The target is a NIPSNAP domain-containing protein from Bacilli, possibly a single domain of a larger protein. Its site combines helices rich in lysine and glutamate with neighboring strands that offer both hydrophobic and charged side chains. The binder is a nanobody, numbered sequentially along its chain rather than by an antibody scheme.

Target sequence: MEVRLTKYRIKEGKSKRVDEWMDMLNENMDKVLIILKNENLYVETMFREKSSDGEFLYWYAIKGREVEVELTEEETNNKNEIIKKHMEFWEECIVPEEQPVINTEVVMIPKNIQEKMN

Starting nanobody: QVQLQESGGGLVQAGSSLRLACAATGSTDRIFKTGWYRQAPGKQRGMVAIIKSSGGTEYADSVKGRFTISRDNAKNTVYLQMNSLKPEDTATYYCHAKGFDDDFWELKTLEYWGQGTQVTVSS

Backbone model:
């Protein structure tokens, strides 16, 4: 199991496009969950912050070990459609410079929940 | 993996038209952006036209109104229609594609390039 937090800078003038990006993900949650299944992601959360230094997305995720997942043809097409839109928004809205991975100090997950995360 | 094969280049007179094709094979369902770049001798490779899987397009200022990028999903082929060709359009034209990796967590993109096709426009 791996837990990661990464900070990404949003490009100047792209705040509204990021709104549309987040709306796309929320409106397509059924297809987004296929992505999580395929990647063995247990939790994925994005946070947005405006500060005097700029506007940022924080990407928090909990991932299990790599597994092979069998998807139907329909599931594959649906997830790939959403991933394509996601990557397009990413390239449009996010500064391509390397962004820091924020150090993970402690991960606290109750045992009964952790057992479901493999 | 994705393989890109360009075709349709050649030698033409100024004012003529050409249509380039970029046929993609392999994991093409993972491509989210395809485009054409060109490189003239002694110059850096530059963007000519891009088409996103969403249908959005972008063109270099020097080709706007003359070139049109389009996609045929059934053939996994992206086309560049080049009209009103000028000697300045003489270059090797490369197909370029971006796809995503299975590692959605890292947001890794994979880039693919064709071998290039020569377009020569005589005055």
């Amino acid at each position: 199991m791996e837990v990661r937090l990464t900070k990404y800078r949003i490009k100047e003038g792209k705040s509204k496009r990021v709104d549309e990006w987040m709306d796309m993900l929320n409106e397509n949650m059924d297809k987004v969950l296929i992505i999580l299944k395929n990647e063995n992601l247990y939790v994925e959360t994005m946070f947005r912050e405006k500060s005097s230094d700029g506007e940022f997305l924080y990407w928090y995720a909990i991932k299990g070990r790599e597994v092979e997942v069998e998807l139907t043809e329909e599931e594959t097409n649906n997830k790939n459609e959403i991933i394509k839109k996601h990557m397009e928004f990413w390239e449009e809205c996010i500064v391509p410079e390397e962004q820091p991975v924020i150090n993970t100090e402690v991960v606290m997950i109750p045992k009964n929940i952790q057992e479901k995360m493999n | 993996q994705v393989q890109l094969q360009e075709s349709g280049g050649g030698l033409v007179q100024a004012g003529s038209s050409l249509r380039l094709a970029c046929a993609a094979t392999g994991s093409t369902d993972r491509i989210f952006k395809t485009g054409w770049y060109r490189q003239a001798p002694g110059k850096q490779r530059g963007m000519v036209a891009i088409i996103k899987s969403s249908g959005g397009t972008e063109y270099a200022d020097s080709v706007k109104g003359r070139f049109t990028i389009s996609r045929d999903n059934a053939k996994n082929t992206v086309y560049l229609q080049m009209n009103s060709l000028k000697p300045e359009d003489t270059a090797t034209y490369y197909c370029h594609a971006k796809g995503f990796d299975d590692d959605f967590w890292e947001l890794k993109t994979l880039e693919y390039w064709g071998q290039g096709t020569q377009v020569t426009v005589s005055s």

All structures and outcomes here are computed, not measured, so real binding may differ. Each variant is compared with the parent, the best design up to that point.

What happens with Asp103→Gly, in the binder's CDR3?

Result: The variant scores above the parent and takes its place. Asp103 sat near the target's Glu39, a like charge. Glycine removes that pairing, and the backbones of Gly103 and binder Trp105 now hydrogen-bond to Glu39. Relief of repulsion is a likely reason, though binder Phe104 also shifts its packing.

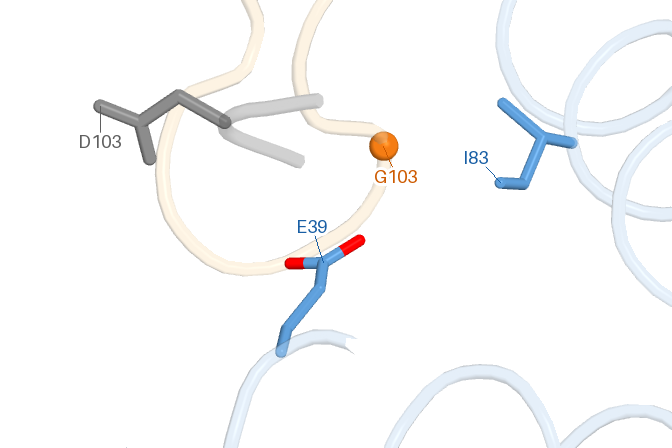
Asp103→Gly near target Glu39 and Ile83, with the old binder laid onto the new pose; the old side chain is gray, the new one orange and the target's residues blue. Here and below, any dashes link polar atoms that lie close in one sampled model; the text counts only contacts that most of the models share.

How does Asp29→Gln + Leu107→Val fare?

Result: Computed binding goes down sharply. In the parent, CDR1's Asp29 hydrogen-bonds to target Asn80 and Lys84, while CDR3's Leu107 rests against target Tyr8, Trp59, Met87 and Trp90. Glutamine drops a charge and valine has less reach, but no reliable pose emerges to show which matters.

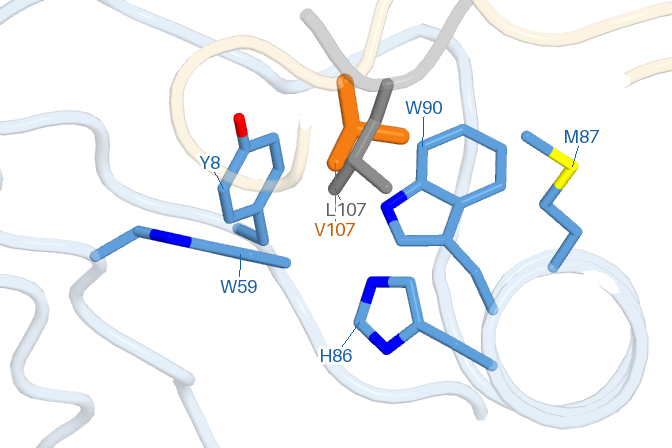
Leu107→Val with target Tyr8, Trp59, His86, Met87 and Trp90.

What about Ser53→Thr + Phe104→Tyr?

Result: The pair is expected to reduce affinity. In CDR2, Thr53 keeps the backbone hydrogen bond to target Glu88 but loses serine's other bond to it. Phe104 filled a largely hydrophobic pocket lined by target Val32, Ile35, Leu36, Glu44, Trp59 and His86, whereas Tyr104 lies against Glu39. The hydroxyl may fit that pocket poorly, although either replacement could be responsible.

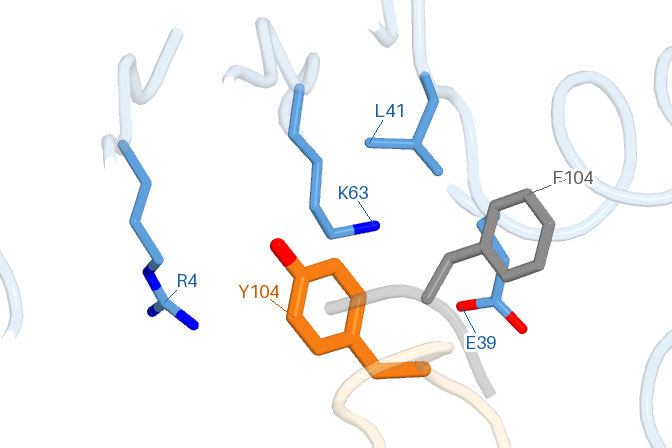
Phe104→Tyr with target Arg4, Glu39, Leu41 and Lys63, the old binder laid onto the new pose.

What does Asp29→Ile do on its own?

Result: It scores far below the parent, and its placement on the target is uncertain. Isoleucine's side chain can neither hydrogen-bond to target Asn80 nor complement the nearby Lys84. Together with the glutamine variant, this suggests that the small acidic side chain helps seat CDR1.

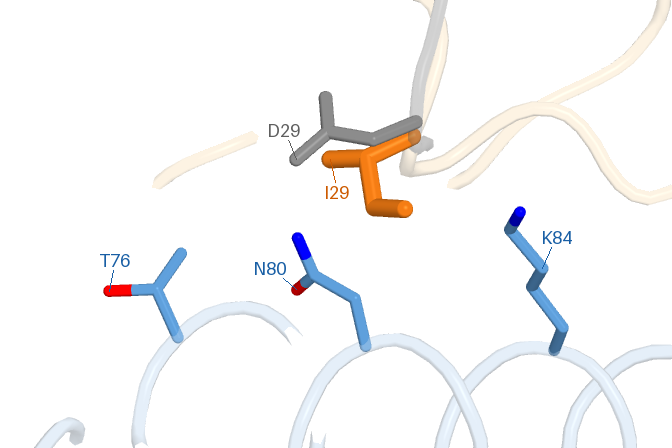
Asp29→Ile with target Thr76, Asn80 and Lys84, the variant laid onto the earlier design's pose.

How does Ser54→Tyr + Phe104→Trp compare?

Result: The combination is computed to be favorable and becomes the parent. Ser54 touched only target Glu88. Tyr54 retains the backbone bond there and lays its ring against Lys84, Lys85 and Glu88, whose aliphatic stems make a good surface for an aromatic. Trp104 stays in the pocket, reaches target Leu25 and hydrogen-bonds to Glu44, which phenylalanine's ring cannot do. Either or both could supply the gain.

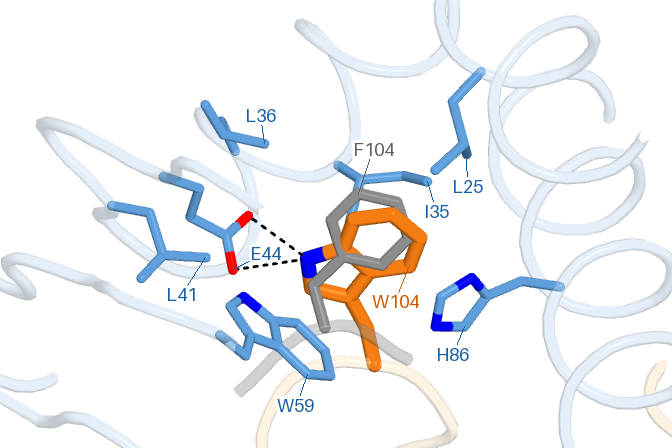
Phe104→Trp with target Leu25, Ile35, Leu36, Leu41, Glu44, Trp59 and His86.

What follows from Phe32→Trp, in CDR1?

Result: Computed binding goes up, and the replacement is carried forward. Both rings lie against target Lys84, Met87, Glu88 and Glu91. With the partners unchanged, the contacts give no clear explanation, but the broader indole may cover this helix face more fully.

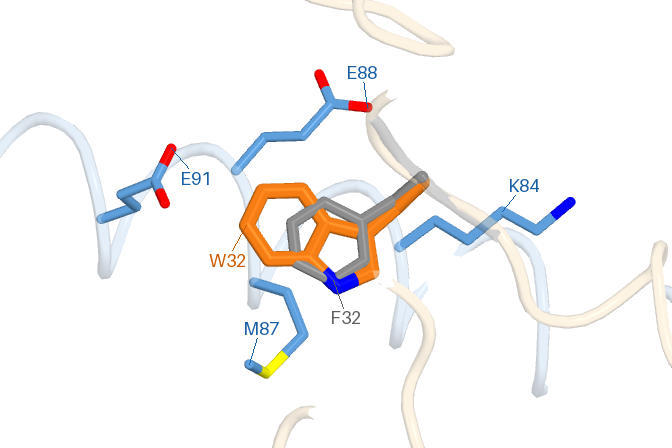
Phe32→Trp with target Lys84, Met87, Glu88 and Glu91.

Does Ser53→Asp make a difference?

Result: It scores level with the parent, which is retained. Asp53 keeps the backbone bond to target Glu88 and adds a salt bridge to Lys84, while binder Lys52 pairs with target Glu91. Exposed salt bridges may barely repay the cost of shedding water, and the new acid also sits near Glu88.

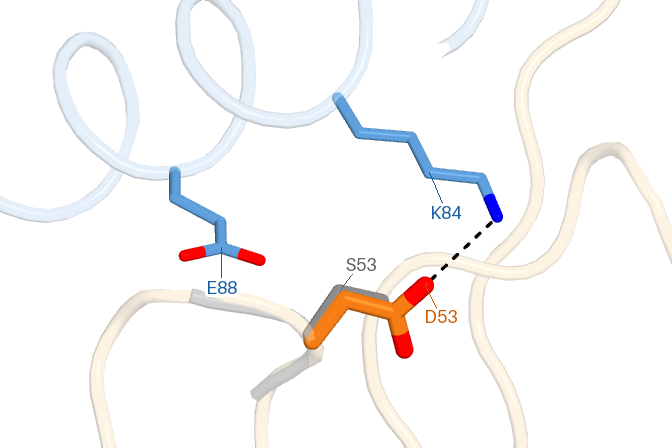
Ser53→Asp with target Lys84 and Glu88.

What is the effect of Ile31→Gln?

Result: Affinity is expected to fall steeply, and no dependable pose is found. The binder's Ile31 only grazes target Lys84, so direct contacts do not explain the loss. It may instead support the shape of CDR1, a job that polar glutamine could do poorly.

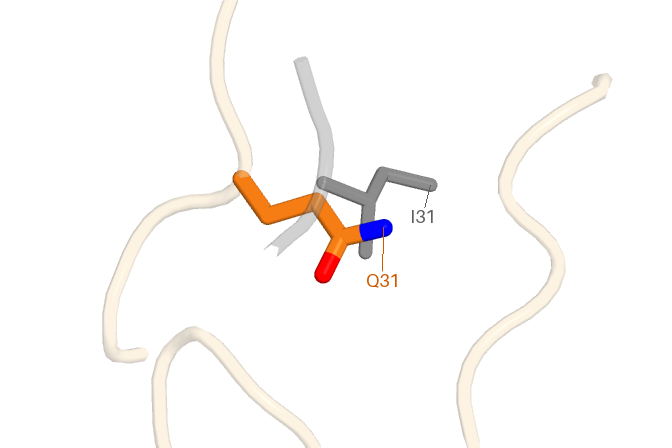
Ile31→Gln, with no target residue close enough to be drawn.

And Asp102→Asn, in CDR3?

Result: Computed binding is essentially unchanged, so the parent stays. Asp102 lies near the like charge of target Glu39, and neutral Asn102 only brushes that residue. This repulsion seems to cost little, perhaps because it is at the rim of the interface.

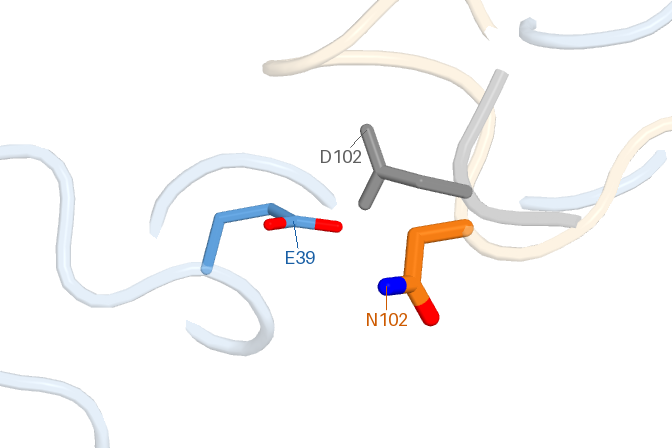
Asp102→Asn with target Glu39.

Where does Phe100→Thr leave the design?

Result: It scores below the parent. Phe100, in CDR3, covers target Asn80, Ile83 and Lys84, whereas the small threonine touches Met87 instead. Binder Arg30 gains a hydrogen bond to Asn80, but this apparently does not make up for the lost ring.

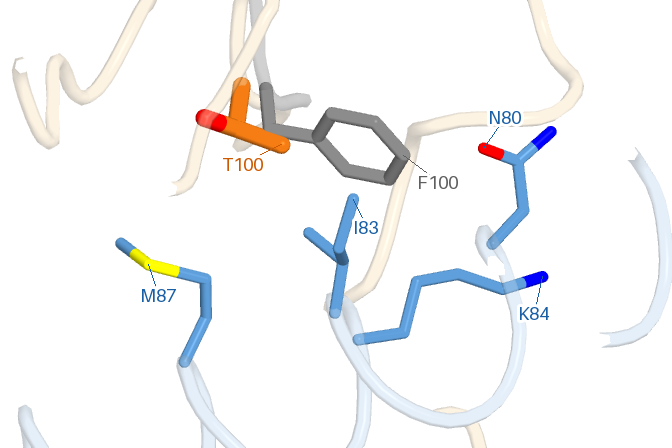
Phe100→Thr with target Asn80, Ile83, Lys84 and Met87.

What comes of Trp32→Arg + Trp105→Tyr?

Result: The pair is computed to be strongly unfavorable and yields no trustworthy pose. Trp32 covered the helix around target Met87, and Trp105 lay across target Glu2, Arg4, Leu41, Ala61 and Lys63. Giving up both large rings probably weakens separate anchors at once, though their shares cannot be told apart.

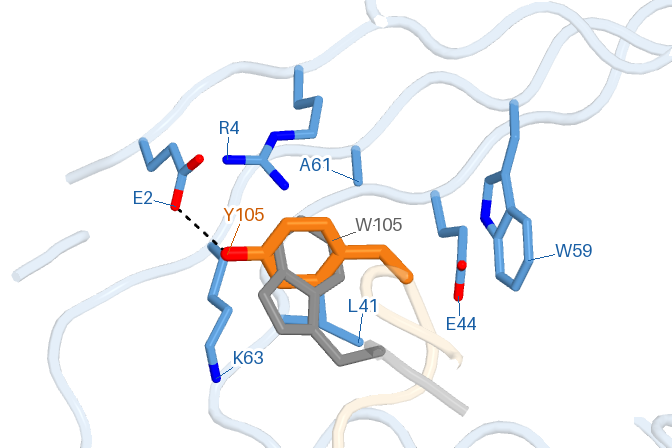
Trp105→Tyr with target Glu2, Arg4, Leu41, Glu44, Trp59, Ala61 and Lys63.

How about Tyr54→Asn + Trp105→Phe?

Result: Computed binding goes down. Asn54 hydrogen-bonds to target Glu88 but gives up tyrosine's contact with Glu81, Lys84 and Lys85, and binder Gly55 loses its backbone bond to Glu88. Phe105 keeps tryptophan's packing partners but lacks the backbone bond to target Arg4. Both replacements shrink the side chain, and either may contribute.

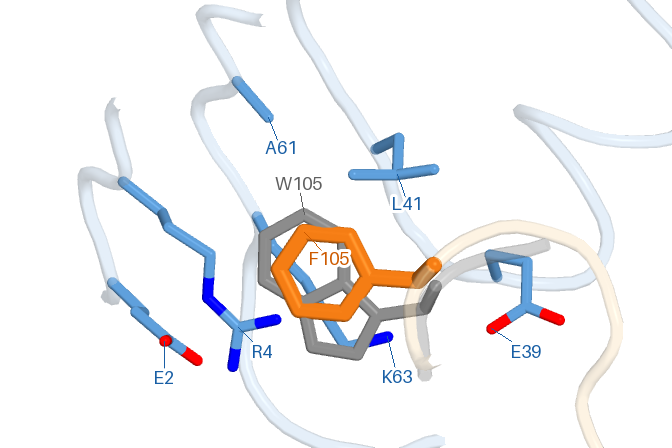
Trp105→Phe with target Glu2, Arg4, Glu39, Leu41, Ala61 and Lys63.

What does Tyr54→Pro bring?

Result: The replacement is expected to reduce affinity. Proline makes only glancing contact with target Lys85 and Glu88, and it has no backbone NH to donate. The backbone bonds from binder positions 54 and 55 to Glu88 both vanish, which, along with the missing ring, plausibly explains the drop.

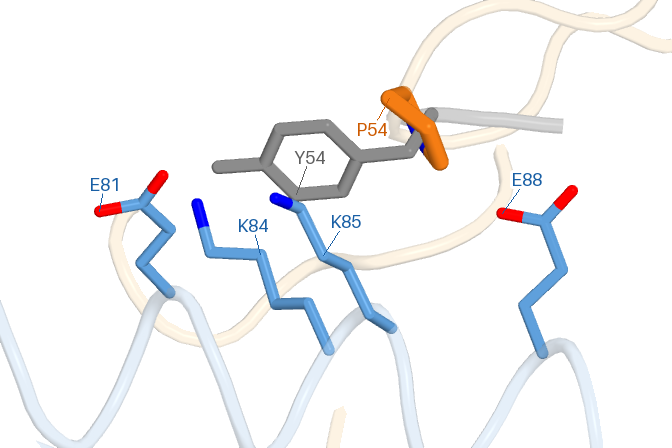
Tyr54→Pro with target Glu81, Lys84, Lys85 and Glu88.

What if Trp104→Phe restores the starting residue?

Result: The variant scores about the same, and the parent is kept. Phe104 is modelled outside the pocket, against target Glu2, Arg4, Leu41, Ala61 and Lys63, where Trp105 lies in the parent. Binder Leu107 also leaves target Trp90. The tie hints that Tyr54 supplied much of the earlier joint gain, but the rearranged loop makes that uncertain.

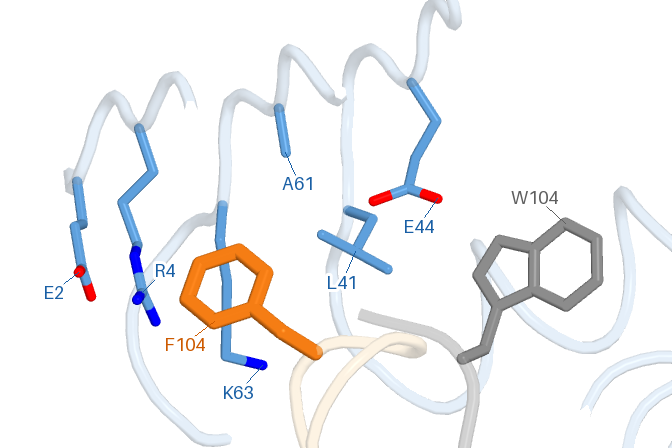
Trp104→Phe with target Glu2, Arg4, Leu41, Glu44, Ala61 and Lys63, the old binder laid onto the new pose.

How does Tyr54→Arg perform?

Result: It is computed to be unfavorable. Arg54 lies against target Lys85 and Glu88 but forms no salt bridge, and tyrosine's contacts with Glu81 and Lys84 disappear. Backbone bonds to Glu88 and binder Asp29's bond to Lys84 go too. A flat ring seems to suit this mixed-charge surface better than a flexible cation.

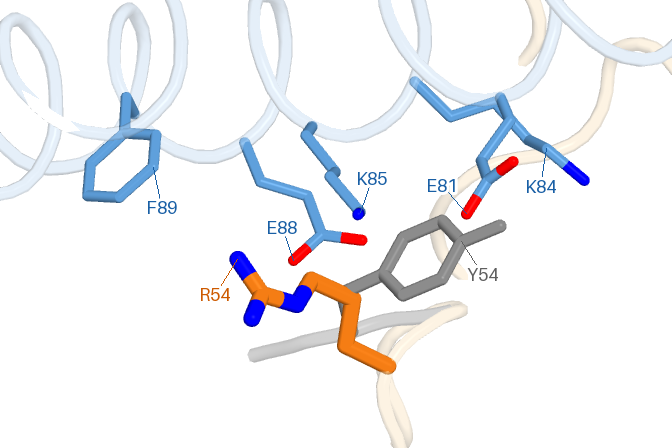
Tyr54→Arg with target Glu81, Lys84, Lys85, Glu88 and Phe89.

What does Gly55→Tyr + Trp104→Met do?

Result: Computed binding holds steady, and the parent remains. Tyr55 keeps the backbone bond to target Glu88 and adds packing against Lys85, Glu88 and Phe89. Met104 still touches target Ile35, Trp59 and His86, but loses Leu25 and trades the Glu44 hydrogen bond for a backbone bond to Glu39. The replacements may offset each other, or both may be neutral.

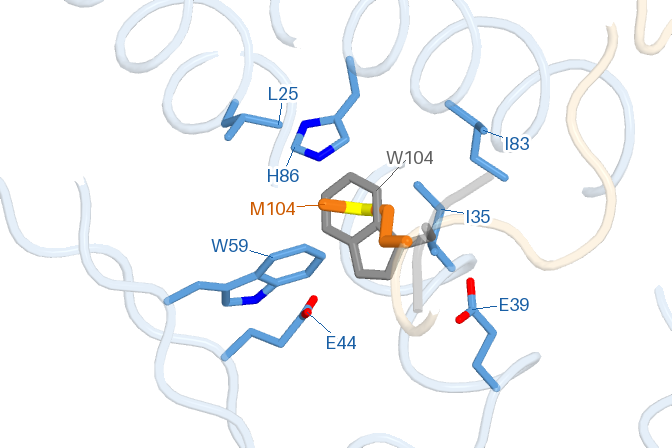
Trp104→Met with target Leu25, Ile35, Glu39, Glu44, Trp59, Ile83 and His86.

The best design overall carries Phe32→Trp + Ser54→Tyr + Asp103→Gly + Phe104→Trp. It scores far above the starting nanobody, and its interface is predicted with confidence.

Final nanobody: QVQLQESGGGLVQAGSSLRLACAATGSTDRIWKTGWYRQAPGKQRGMVAIIKSYGGTEYADSVKGRFTISRDNAKNTVYLQMNSLKPEDTATYYCHAKGFDDGWWELKTLEYWGQGTQVTVSS

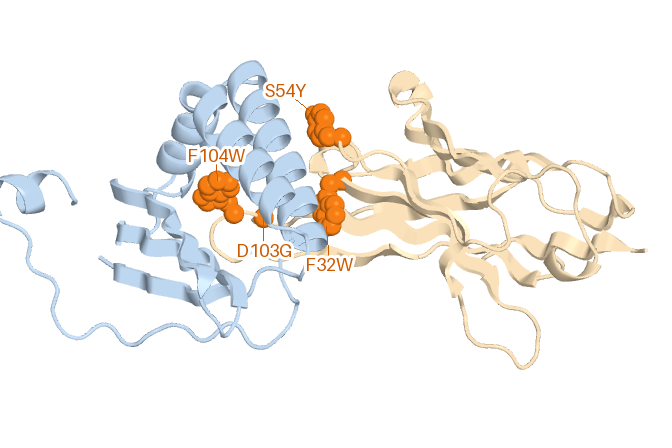
The whole final complex, with the target pale blue, the binder pale orange and side chains that differ from the start as orange spheres.

Against this target, the predictions favor aromatic cover of the helix running through Asn80 to Glu91: tryptophan at binder position 32, tyrosine at 54 and phenylalanine at 100. They also favor keeping Asp29 beside target Asn80 and Lys84, Ile31 in CDR1, and a CDR2 backbone free to hydrogen-bond to target Glu88.

In CDR3, they favor glycine over aspartate at 103, next to target Glu39, and a bulky hydrophobic residue at 104 for the pocket around target Ile35, Trp59 and His86. Tryptophan fits there, with phenylalanine and methionine variants scoring similarly. Trp105 and Leu107 appear worth keeping, though they were only replaced alongside other residues.

The changes to avoid, as modelled, are a hydrophobic residue at 29, a polar one at 31, a small one at 100, and proline or arginine at 54. Adding a salt bridge at 53 or removing the charge at 102 brings no predicted gain.